Student: I want to learn what makes a binder better against one particular target, a cytochrome c domain-containing protein from Campylobacterota. The sequence I have may be only one domain of it.

Target sequence: MIKVSLLFITTLLFSKSTFDNSFITQYEYGKMLYNNPRGISCNRCHANDAKGKVISTFIHTYHKKKYECSIKTTDITNISYEKFLMTLDPNIKKSKRKFTKSQICEKLAYRNSMPTYFLTKDELKSIYFYLKNKNNYE

The binder is a 90-residue minibinder, and this is the starting design.

Starting binder sequence: MEVKVEKAEVDKDDKEVEAKLRVGDKTIEVEVELLKPGKNATKGDSPNERVIMVMIDLDPKKRYRIKVFFRYNKKTGKLRSWVKRVRLND

Predicted complex (target, then binder):
């Protein structure tokens, strides 16, 4: 009786789980979303290393003076989660930035906002996870 | 609404995943570059493995986004798939 019960319990313990939540890691998912967020890819502007790059250069004439300007995206590898959400969440109000006269190129670049993305909270968390963990795999 | 990968294979000449998906009553065909670095594919856990994500918006009420993942091992030829349904905000 006891030996049969132990064998039965042992047989039940050999049942393996078929449930697997790990088909894709959060790092892989975040990396894939960074490259394909359903819109202009993040790496197209921020580069593959997420350190930013010059994405456009132009000459602007203002009050009969010529300014050579460039638009450079920011390095987001060390961005805080709060700043990351504030940048990407369209429902969060942003304060207006003020610029000095010496910042004409920055003022013009500020008007070229990042695209609006329709990302879920889980998708945003996964992109952020990717950004925070990139330095571990340089 | 049910989403299923009915058939998936790797086209060795073009190095693409070719798949048929059943979404409710509809069949959708997808072709995705497998080995070219880009927005749909990335390296997996080993140099021989590739992970592919395809996003599909077929819900006219925009309640769900469907993601189909493929994982391909170039050395063994093994192709696996997984369907994830992402609930969008109401």
């Amino acid at each position: 009786m006891i030996k049969v019960s132990l064998l039965f319990i042992t047989t039940l313990l050999f049942s393996k789980s078929t449930f697997d939540n790990s088909f894709i890691t959060q790092y892989e998912y975040g990396k894939m979303l960074y490259n394909n967020p359903r819109g202009i890819s993040c790496n197209r502007c921020h580069a593959n290393d997420a350190k930013g790059k010059v994405i456009s250069t132009f000459i602007h004439t203002y009050h009969k003076k010529k300014y050579e300007c460039s638009i450079k995206t920011t390095d987001i590898t060390n961005i805080s989660y709060e700043k990351f959400l504030m940048t990407l969440d369209p429902n969060i109000k942003k304060s207006k930035r003020k610029f000095t006269k010496s910042q004409i190129c920055e003022k013009l670049a500020y008007r070229n906002s990042m695209p609006t993305y329709f990302l879920t909270k889980d998708e945003l968390k996964s992109i952020y996870f990717y950004l925070k963990n990139k330095n571990n795999y340089e | 609404m049910e989403v299923k990968v009915e058939k998936a294979e790797v086209d060795k000449d073009d190095k693409e995943v070719e798949a048929k998906l059943r979404v409710g009553d509809k069949t959708i065909e997808v072709e995705v570059e497998l080995l070219k670095p880009g927005k749909n594919a990335t390296k997996g856990d080993s140099p021989n493995e590739r992970v592919i994500m395809v996003m599909i918006d077929l819900d006219p009420k925009k309640r769900y986004r469907i993601k189909v993942f493929f994982r391909y091992n170039k050395k063994t030829g093994k192709l696996r798939s997984w369907v994830k349904r992402v609930r969008l905000n109401d």

How does it sit on the target?

Tutor: Mostly through three neighbouring strands and one loop. On the binder's strand 4, Val51 and Met53 lie against Met32 of the target, with Val51 also touching the target's Ile24 and Met53 its Tyr29. On strand 5, binder Phe69 rests among target Phe23, Ile24 and Tyr29, while binder Arg71 pairs with target Glu28 and binder Lys67 with target Glu123. Binder Arg80 and Trp82, on strand 6, touch target Phe23. The loop around binder Lys39 to Thr42 reaches target Lys31 and Asn36. Keep in mind that all of this is computed: the poses and the outcomes alike come from a model's view of the interface, and nothing has been measured.

Student: Let me start on strand 4, then. How is binding affected by Ile52Gly?

Tutor: Positively, according to the prediction, and by a plain margin, so glycine is carried forward into the reference. The contacts at the position itself don't explain this, because both isoleucine and glycine only graze target Met32. What changes is the pose. Binder Leu35 now packs against target Lys31, Met32 and Asn35, while binder Lys39, Asn40 and Thr42 give up their earlier contacts with Asn36 and Lys31. Perhaps losing a bulky side chain lets the binder settle differently, but that is only an inference.

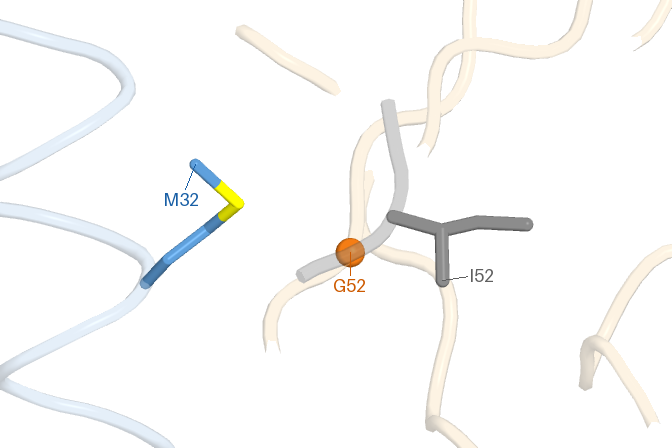
Ile52Gly on the binder, near target Met32, with the old side chain in gray, the new one in orange and the target's residue in blue. These views use one predicted model apiece and draw its polar contacts as dashes; the text follows the consensus of the predictions, so the two can differ.

Student: Next, strand 5. Should I prioritize Arg71Met when choosing which binders to make?

Tutor: No, deprioritize it; predicted binding falls by a large margin, and the reference stays as it is. In the reference, binder Arg71 forms a salt bridge with target Glu28, hydrogen-bonds to the backbone of target Phe23 and packs against that residue too. With methionine, the model no longer settles on a pose it trusts, so there are no new contacts to read. Methionine is long but uncharged, so it cannot replace the salt bridge, which is a likely part of the loss.

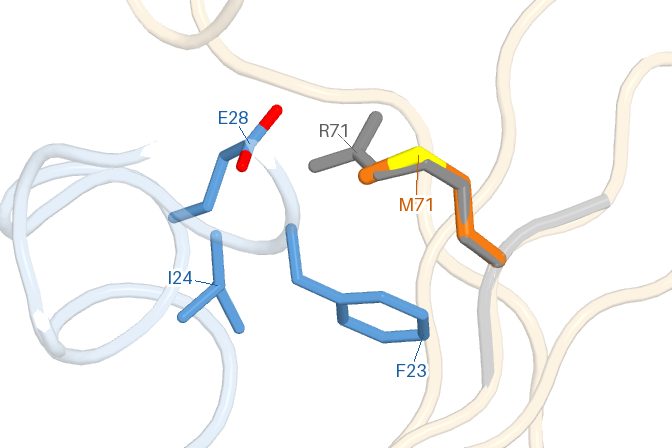
Arg71Met on the binder, laid onto the earlier design's pose, with target Phe23, Ile24 and Glu28.

Student: I wonder if you could help me understand the effect of Gly38Pro, in the binder's loop, on how well the binder recognises the target.

Tutor: Recognition suffers, the model predicts, by a plain margin, and glycine stays. Gly38 has only slight contact with target Lys31, Tyr137 and Glu138. Proline actually touches more, packing against target Tyr27 and Tyr137, and binder Asn40 also gains Tyr137. The neighbours pay for it: binder Pro37 loses target Glu28, and binder Ala41 loses both its backbone hydrogen bond to target Thr25 and its packing on Tyr27. Proline is much more rigid than glycine, so the loop probably can't keep its earlier shape.

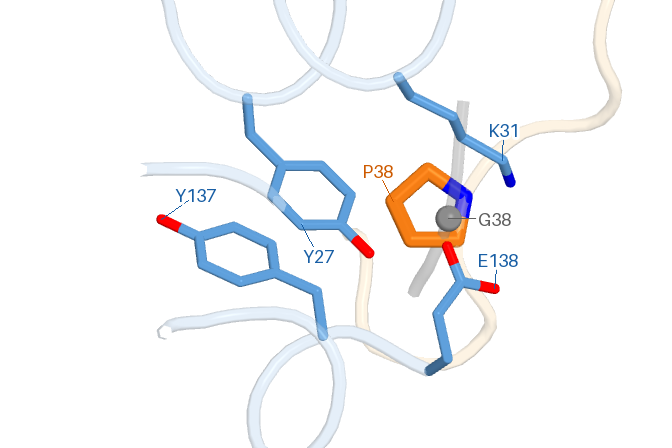
Gly38Pro on the binder, with target Tyr27, Lys31, Tyr137 and Glu138.

Student: Could you kindly advise me whether Asp57Tyr, in another binder loop, weakens or strengthens the grip of this binder on the target?

Tutor: It weakens it, by a plain margin in the prediction, so aspartate remains. Binder Asp57 makes a salt bridge with target Arg38, whereas tyrosine finds no steady partner. Around it, binder Met53 loses target Tyr29, and binder Met55 trades Leu33 and Pro37 of the target for Gly39. Small gains appear elsewhere, including a backbone hydrogen bond from binder Glu31 to Arg38, but they don't make up the difference. The simplest inference is that a neutral side chain cannot answer arginine's positive charge.

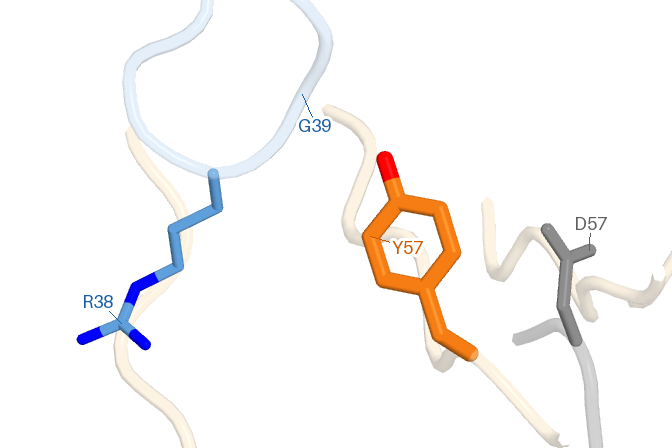
Asp57Tyr on the binder, with target Arg38 and Gly39.

Student: Would the Ala41Val variant hurt the binder's grip on the target?

Tutor: No, predicted binding should hold steady, so the reference doesn't change. Binder Ala41 sits in the loop, packing on target Tyr27 and Tyr137, with its backbone hydrogen-bonded to target Thr25. Valine loses that hydrogen bond but packs more widely, on Thr25, Tyr27, Glu28 and Tyr137. The extra packing may offset the lost bond.

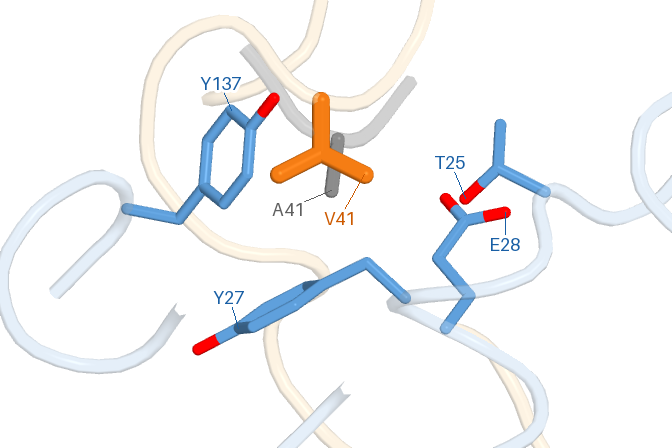
Ala41Val on the binder, with target Thr25, Tyr27, Glu28 and Tyr137.

Student: Back to strand 5. What does Lys67Ile do to the strength of the complex?

Tutor: Nothing notable, as modelled, and lysine stays. That is surprising on paper. Binder Lys67 has a hydrogen bond to target Tyr29 and a salt bridge with target Glu123, and isoleucine keeps only the packing on Tyr29. Binder Met53 also loses its backbone hydrogen bond to target Asn36, and binder Met55 loses target Pro37, while binder Asn40 gains Tyr137. The contacts don't say why the balance comes out level, though the result suggests that the lysine's charge isn't essential in this setting.

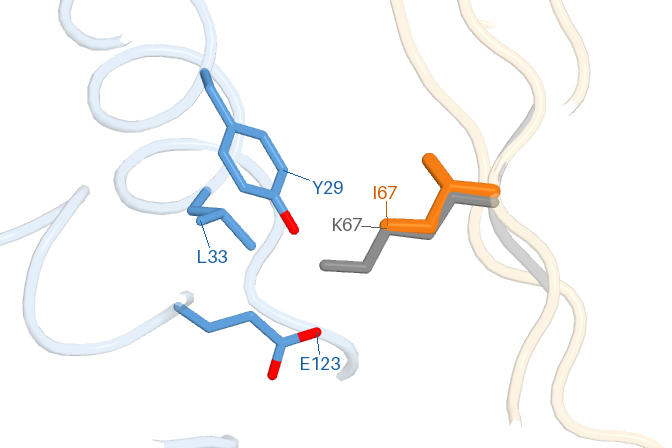
Lys67Ile on the binder, with target Tyr29, Leu33 and Glu123.

Student: How is binding affected by Met53Ala, on strand 4?

Tutor: Negatively, and by a large predicted margin, so methionine stays. Binder Met53 packs on target Tyr29, Met32 and Leu33, and its backbone hydrogen-bonds to target Asn36. Alanine keeps the hydrogen bond and the touch on Met32 but loses Tyr29 and Leu33, as you might expect from so short a side chain. Binder Asp57 also loses its salt bridge with target Arg38, so the missing methionine may not account for the whole drop.

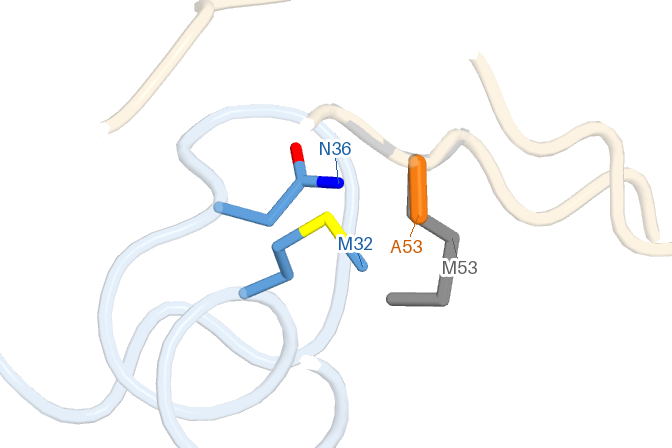
Met53Ala, with the old binder laid onto the new pose, alongside target Met32 and Asn36.

Student: Should I prioritize Pro37Val, in the loop, when choosing which binders to make?

Tutor: No particular reason to; predicted binding is unchanged, and proline is kept. Both side chains pack on target Glu28 and no other contact shifts. Two modest, uncharged side chains seem to do the same job here.

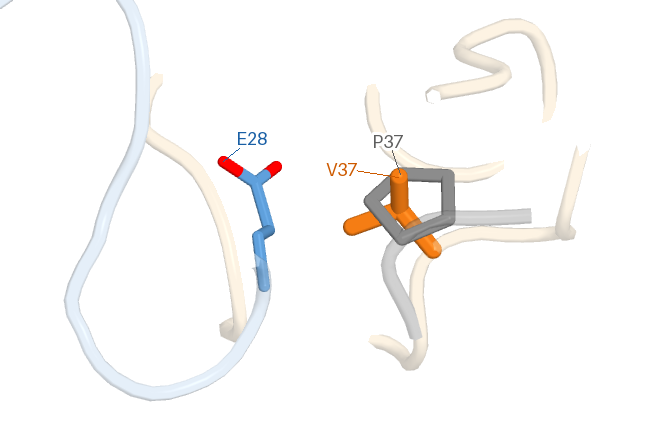
Pro37Val on the binder, with target Glu28.

Student: I'd like to understand the effect of Phe69Tyr, on strand 5, on how well the binder recognises the target.

Tutor: Recognition looks essentially the same in the prediction, and phenylalanine remains in the reference. Either ring packs on target Phe23, Ile24, Tyr29 and Met32. Tyrosine is the same aromatic ring with a hydroxyl added, and that hydroxyl brings no new contact, which fits the level result.

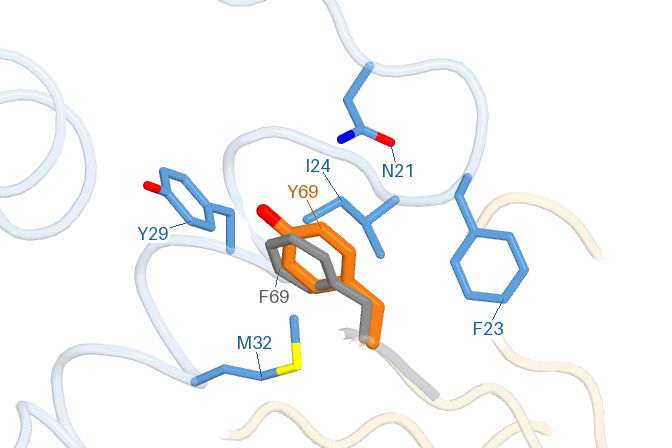
Phe69Tyr on the binder, with target Asn21, Phe23, Ile24, Tyr29 and Met32.

Student: What about position 71 again, this time Arg71Val? Does it weaken or strengthen the binder's grip?

Tutor: It weakens it, by a large margin in the prediction, and arginine stays. As with methionine, the model finds no pose it can stand behind. Valine is shorter as well as uncharged, so neither the salt bridge with target Glu28 nor the hydrogen bond to the backbone of target Phe23 can be replaced. Two different hydrophobic side chains now fail here, which supports the idea that the arginine's charge and polarity matter.

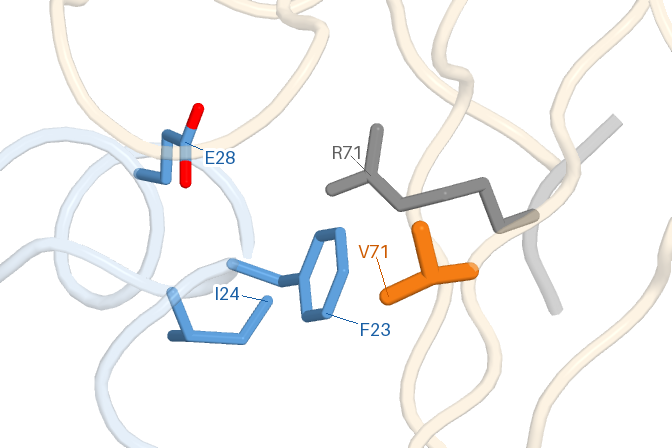
Arg71Val on the binder, with target Phe23, Ile24 and Glu28.

Student: Would the Ala41Met variant hurt the binder's grip on the target?

Tutor: No, it is expected to hold steady, and alanine is kept. Methionine packs on target Thr25, Tyr27 and Tyr137 but, like valine, gives up the backbone hydrogen bond to Thr25. Binder Thr42 also loses a hydrogen bond to target Glu28. Again, added packing may be balancing lost polar contacts.

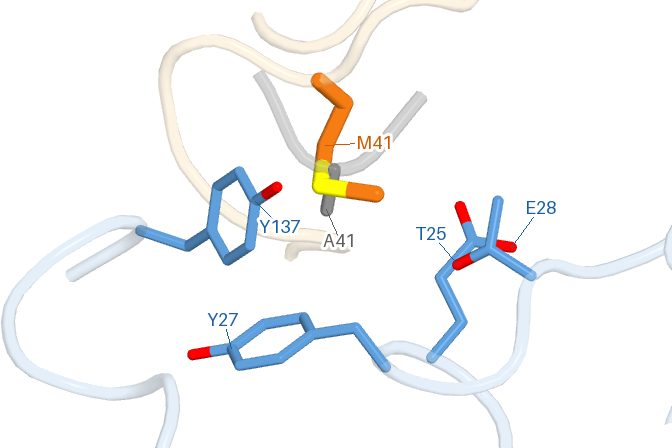
Ala41Met on the binder, with target Thr25, Tyr27, Glu28 and Tyr137.

Student: Binder Val51, on strand 4, lies near target Glu28. What does Val51Arg do to the strength of the complex?

Tutor: It weakens it, by a large predicted margin, so valine stays. An arginine beside a glutamate sounds attractive, yet the model loses confidence in any pose. Val51 also packs on target Met32, and a long, charged side chain is probably a poor replacement for a compact hydrophobic one there. A nearby opposite charge isn't enough by itself.

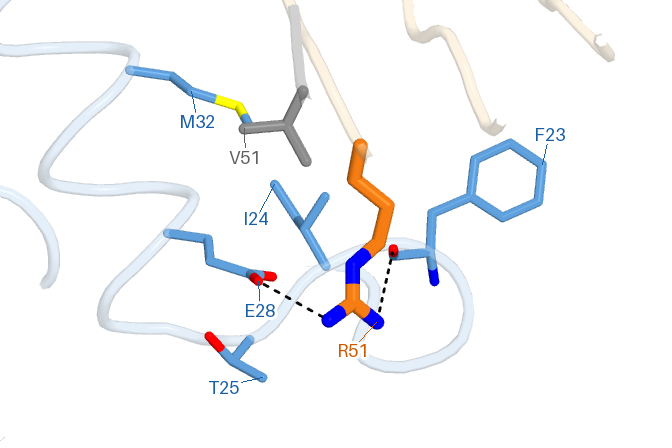
Val51Arg on the binder, with target Phe23, Ile24, Thr25, Glu28 and Met32.

Student: How is binding affected by Lys39Tyr, in the loop?

Tutor: It isn't, really, by the model's estimate, and lysine stays. The contact here is a hydrogen bond between the binder's backbone and that of target Tyr137, and it survives the substitution. Binder Ala41 loses its packing on Tyr137 and binder Thr42 its hydrogen bond to target Glu28, without a visible cost.

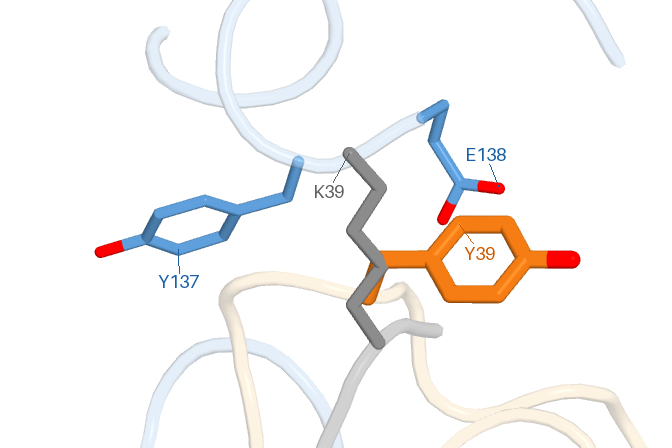
Lys39Tyr on the binder, with target Tyr137 and Glu138.

Student: Should I prioritize Arg65Glu, a charge reversal on strand 5, when choosing which binders to make?

Tutor: Yes, prioritize it; predicted binding rises by a plain margin, and glutamate joins glycine 52 in the reference. Binder Arg65 has a salt bridge with target Glu123 and a hydrogen bond to the backbone of target Phe118. Glutamate gives up both and forms a salt bridge with target Arg38 instead. The swap isn't free, since the new side chain lies near the like-charged Glu123, and binder Lys67 now comes close to Arg38. Answering Arg38 with a negative charge is a plausible source of the gain, but the contacts alone don't show why it outweighs the losses.

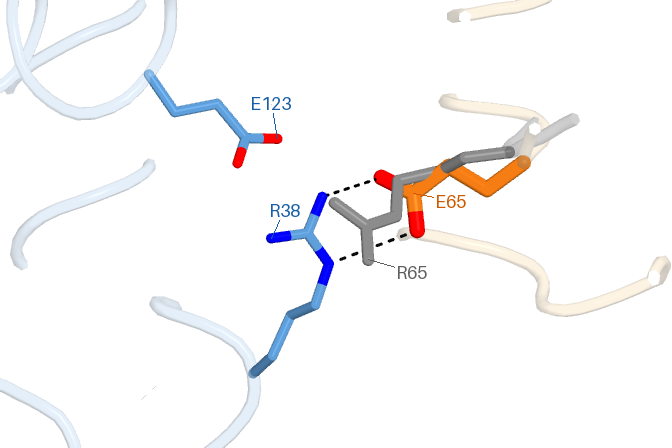
Arg65Glu, with the old binder laid onto the new pose, alongside target Arg38 and Glu123.

Student: And Phe69Asp, on the same strand? How does it affect the binder's recognition of the target?

Tutor: Recognition suffers badly in the prediction, and phenylalanine stays. Its ring packs on target Phe23, Ile24, Tyr29 and Met32, while aspartate leaves the model without a credible pose. A small, charged side chain is a poor match for such largely hydrophobic surroundings, which is the likely reason.

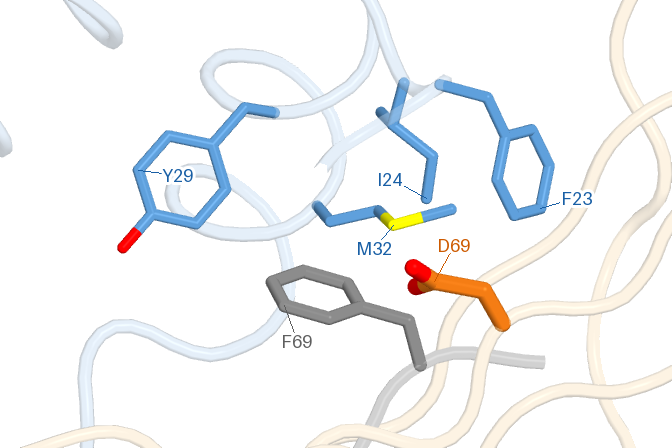
Phe69Asp on the binder, with target Phe23, Ile24, Tyr29 and Met32.

Student: Now that the reference carries Glu65, does Lys39Tyr weaken or strengthen the grip?

Tutor: Neither; the predicted grip is essentially unchanged, so lysine stays. The backbone hydrogen bond with target Tyr137 persists, and this time the new ring also packs on that tyrosine. Meanwhile binder Trp82 loses target Asn21. The position looks tolerant in both settings.

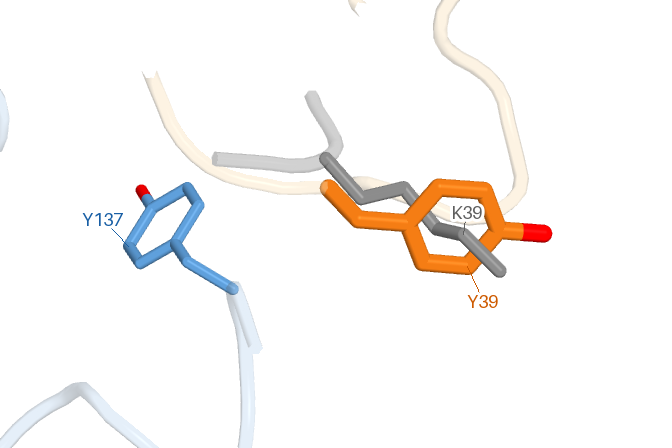
Lys39Tyr on the binder carrying Glu65, with target Tyr137.

Student: So which design comes out best overall?

Tutor: The starting design with Ile52Gly/Arg65Glu. It is predicted to bind far better than the start, and the model is confident in its interface, though whether it binds in reality is unknown.

Final binder sequence: MEVKVEKAEVDKDDKEVEAKLRVGDKTIEVEVELLKPGKNATKGDSPNERVGMVMIDLDPKKRYEIKVFFRYNKKTGKLRSWVKRVRLND

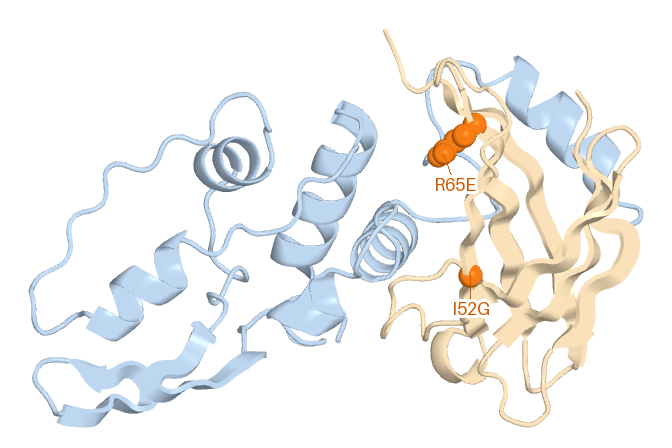
The whole final complex, with the target in pale blue, the binder in pale orange and the side chains that differ from the start as orange spheres.

Student: What, then, does this target want from a binder?

Tutor: The predictions favor a hydrophobic centre framed by well-placed charges. At binder position 69, keep an aromatic ring against target Phe23, Ile24, Tyr29 and Met32; phenylalanine and tyrosine both serve, and aspartate does not. At 53, favor a long hydrophobic side chain such as methionine over alanine. At 51, keep a compact hydrophobic one and avoid arginine, even with target Glu28 nearby.

For the charges, hold arginine at 71, where it meets Glu28 and the backbone of Phe23; methionine and valine both do far worse. Target Arg38 seems to welcome a negative partner. Glutamate at 65 is favored, and aspartate at 57 beats tyrosine, although that comparison was made before Glu65 arrived. Lysine at 67 looks replaceable by isoleucine, but that too was tried only with Arg65 in place.

In the loop, keep glycine at 38 and avoid proline, while 37, 39 and 41 tolerate the changes tried. Glycine at 52 is favored over isoleucine, for reasons the contacts leave open. The broader lesson is to match the whole neighbourhood, because one attractive charge or one extra contact doesn't guarantee a better predicted binder.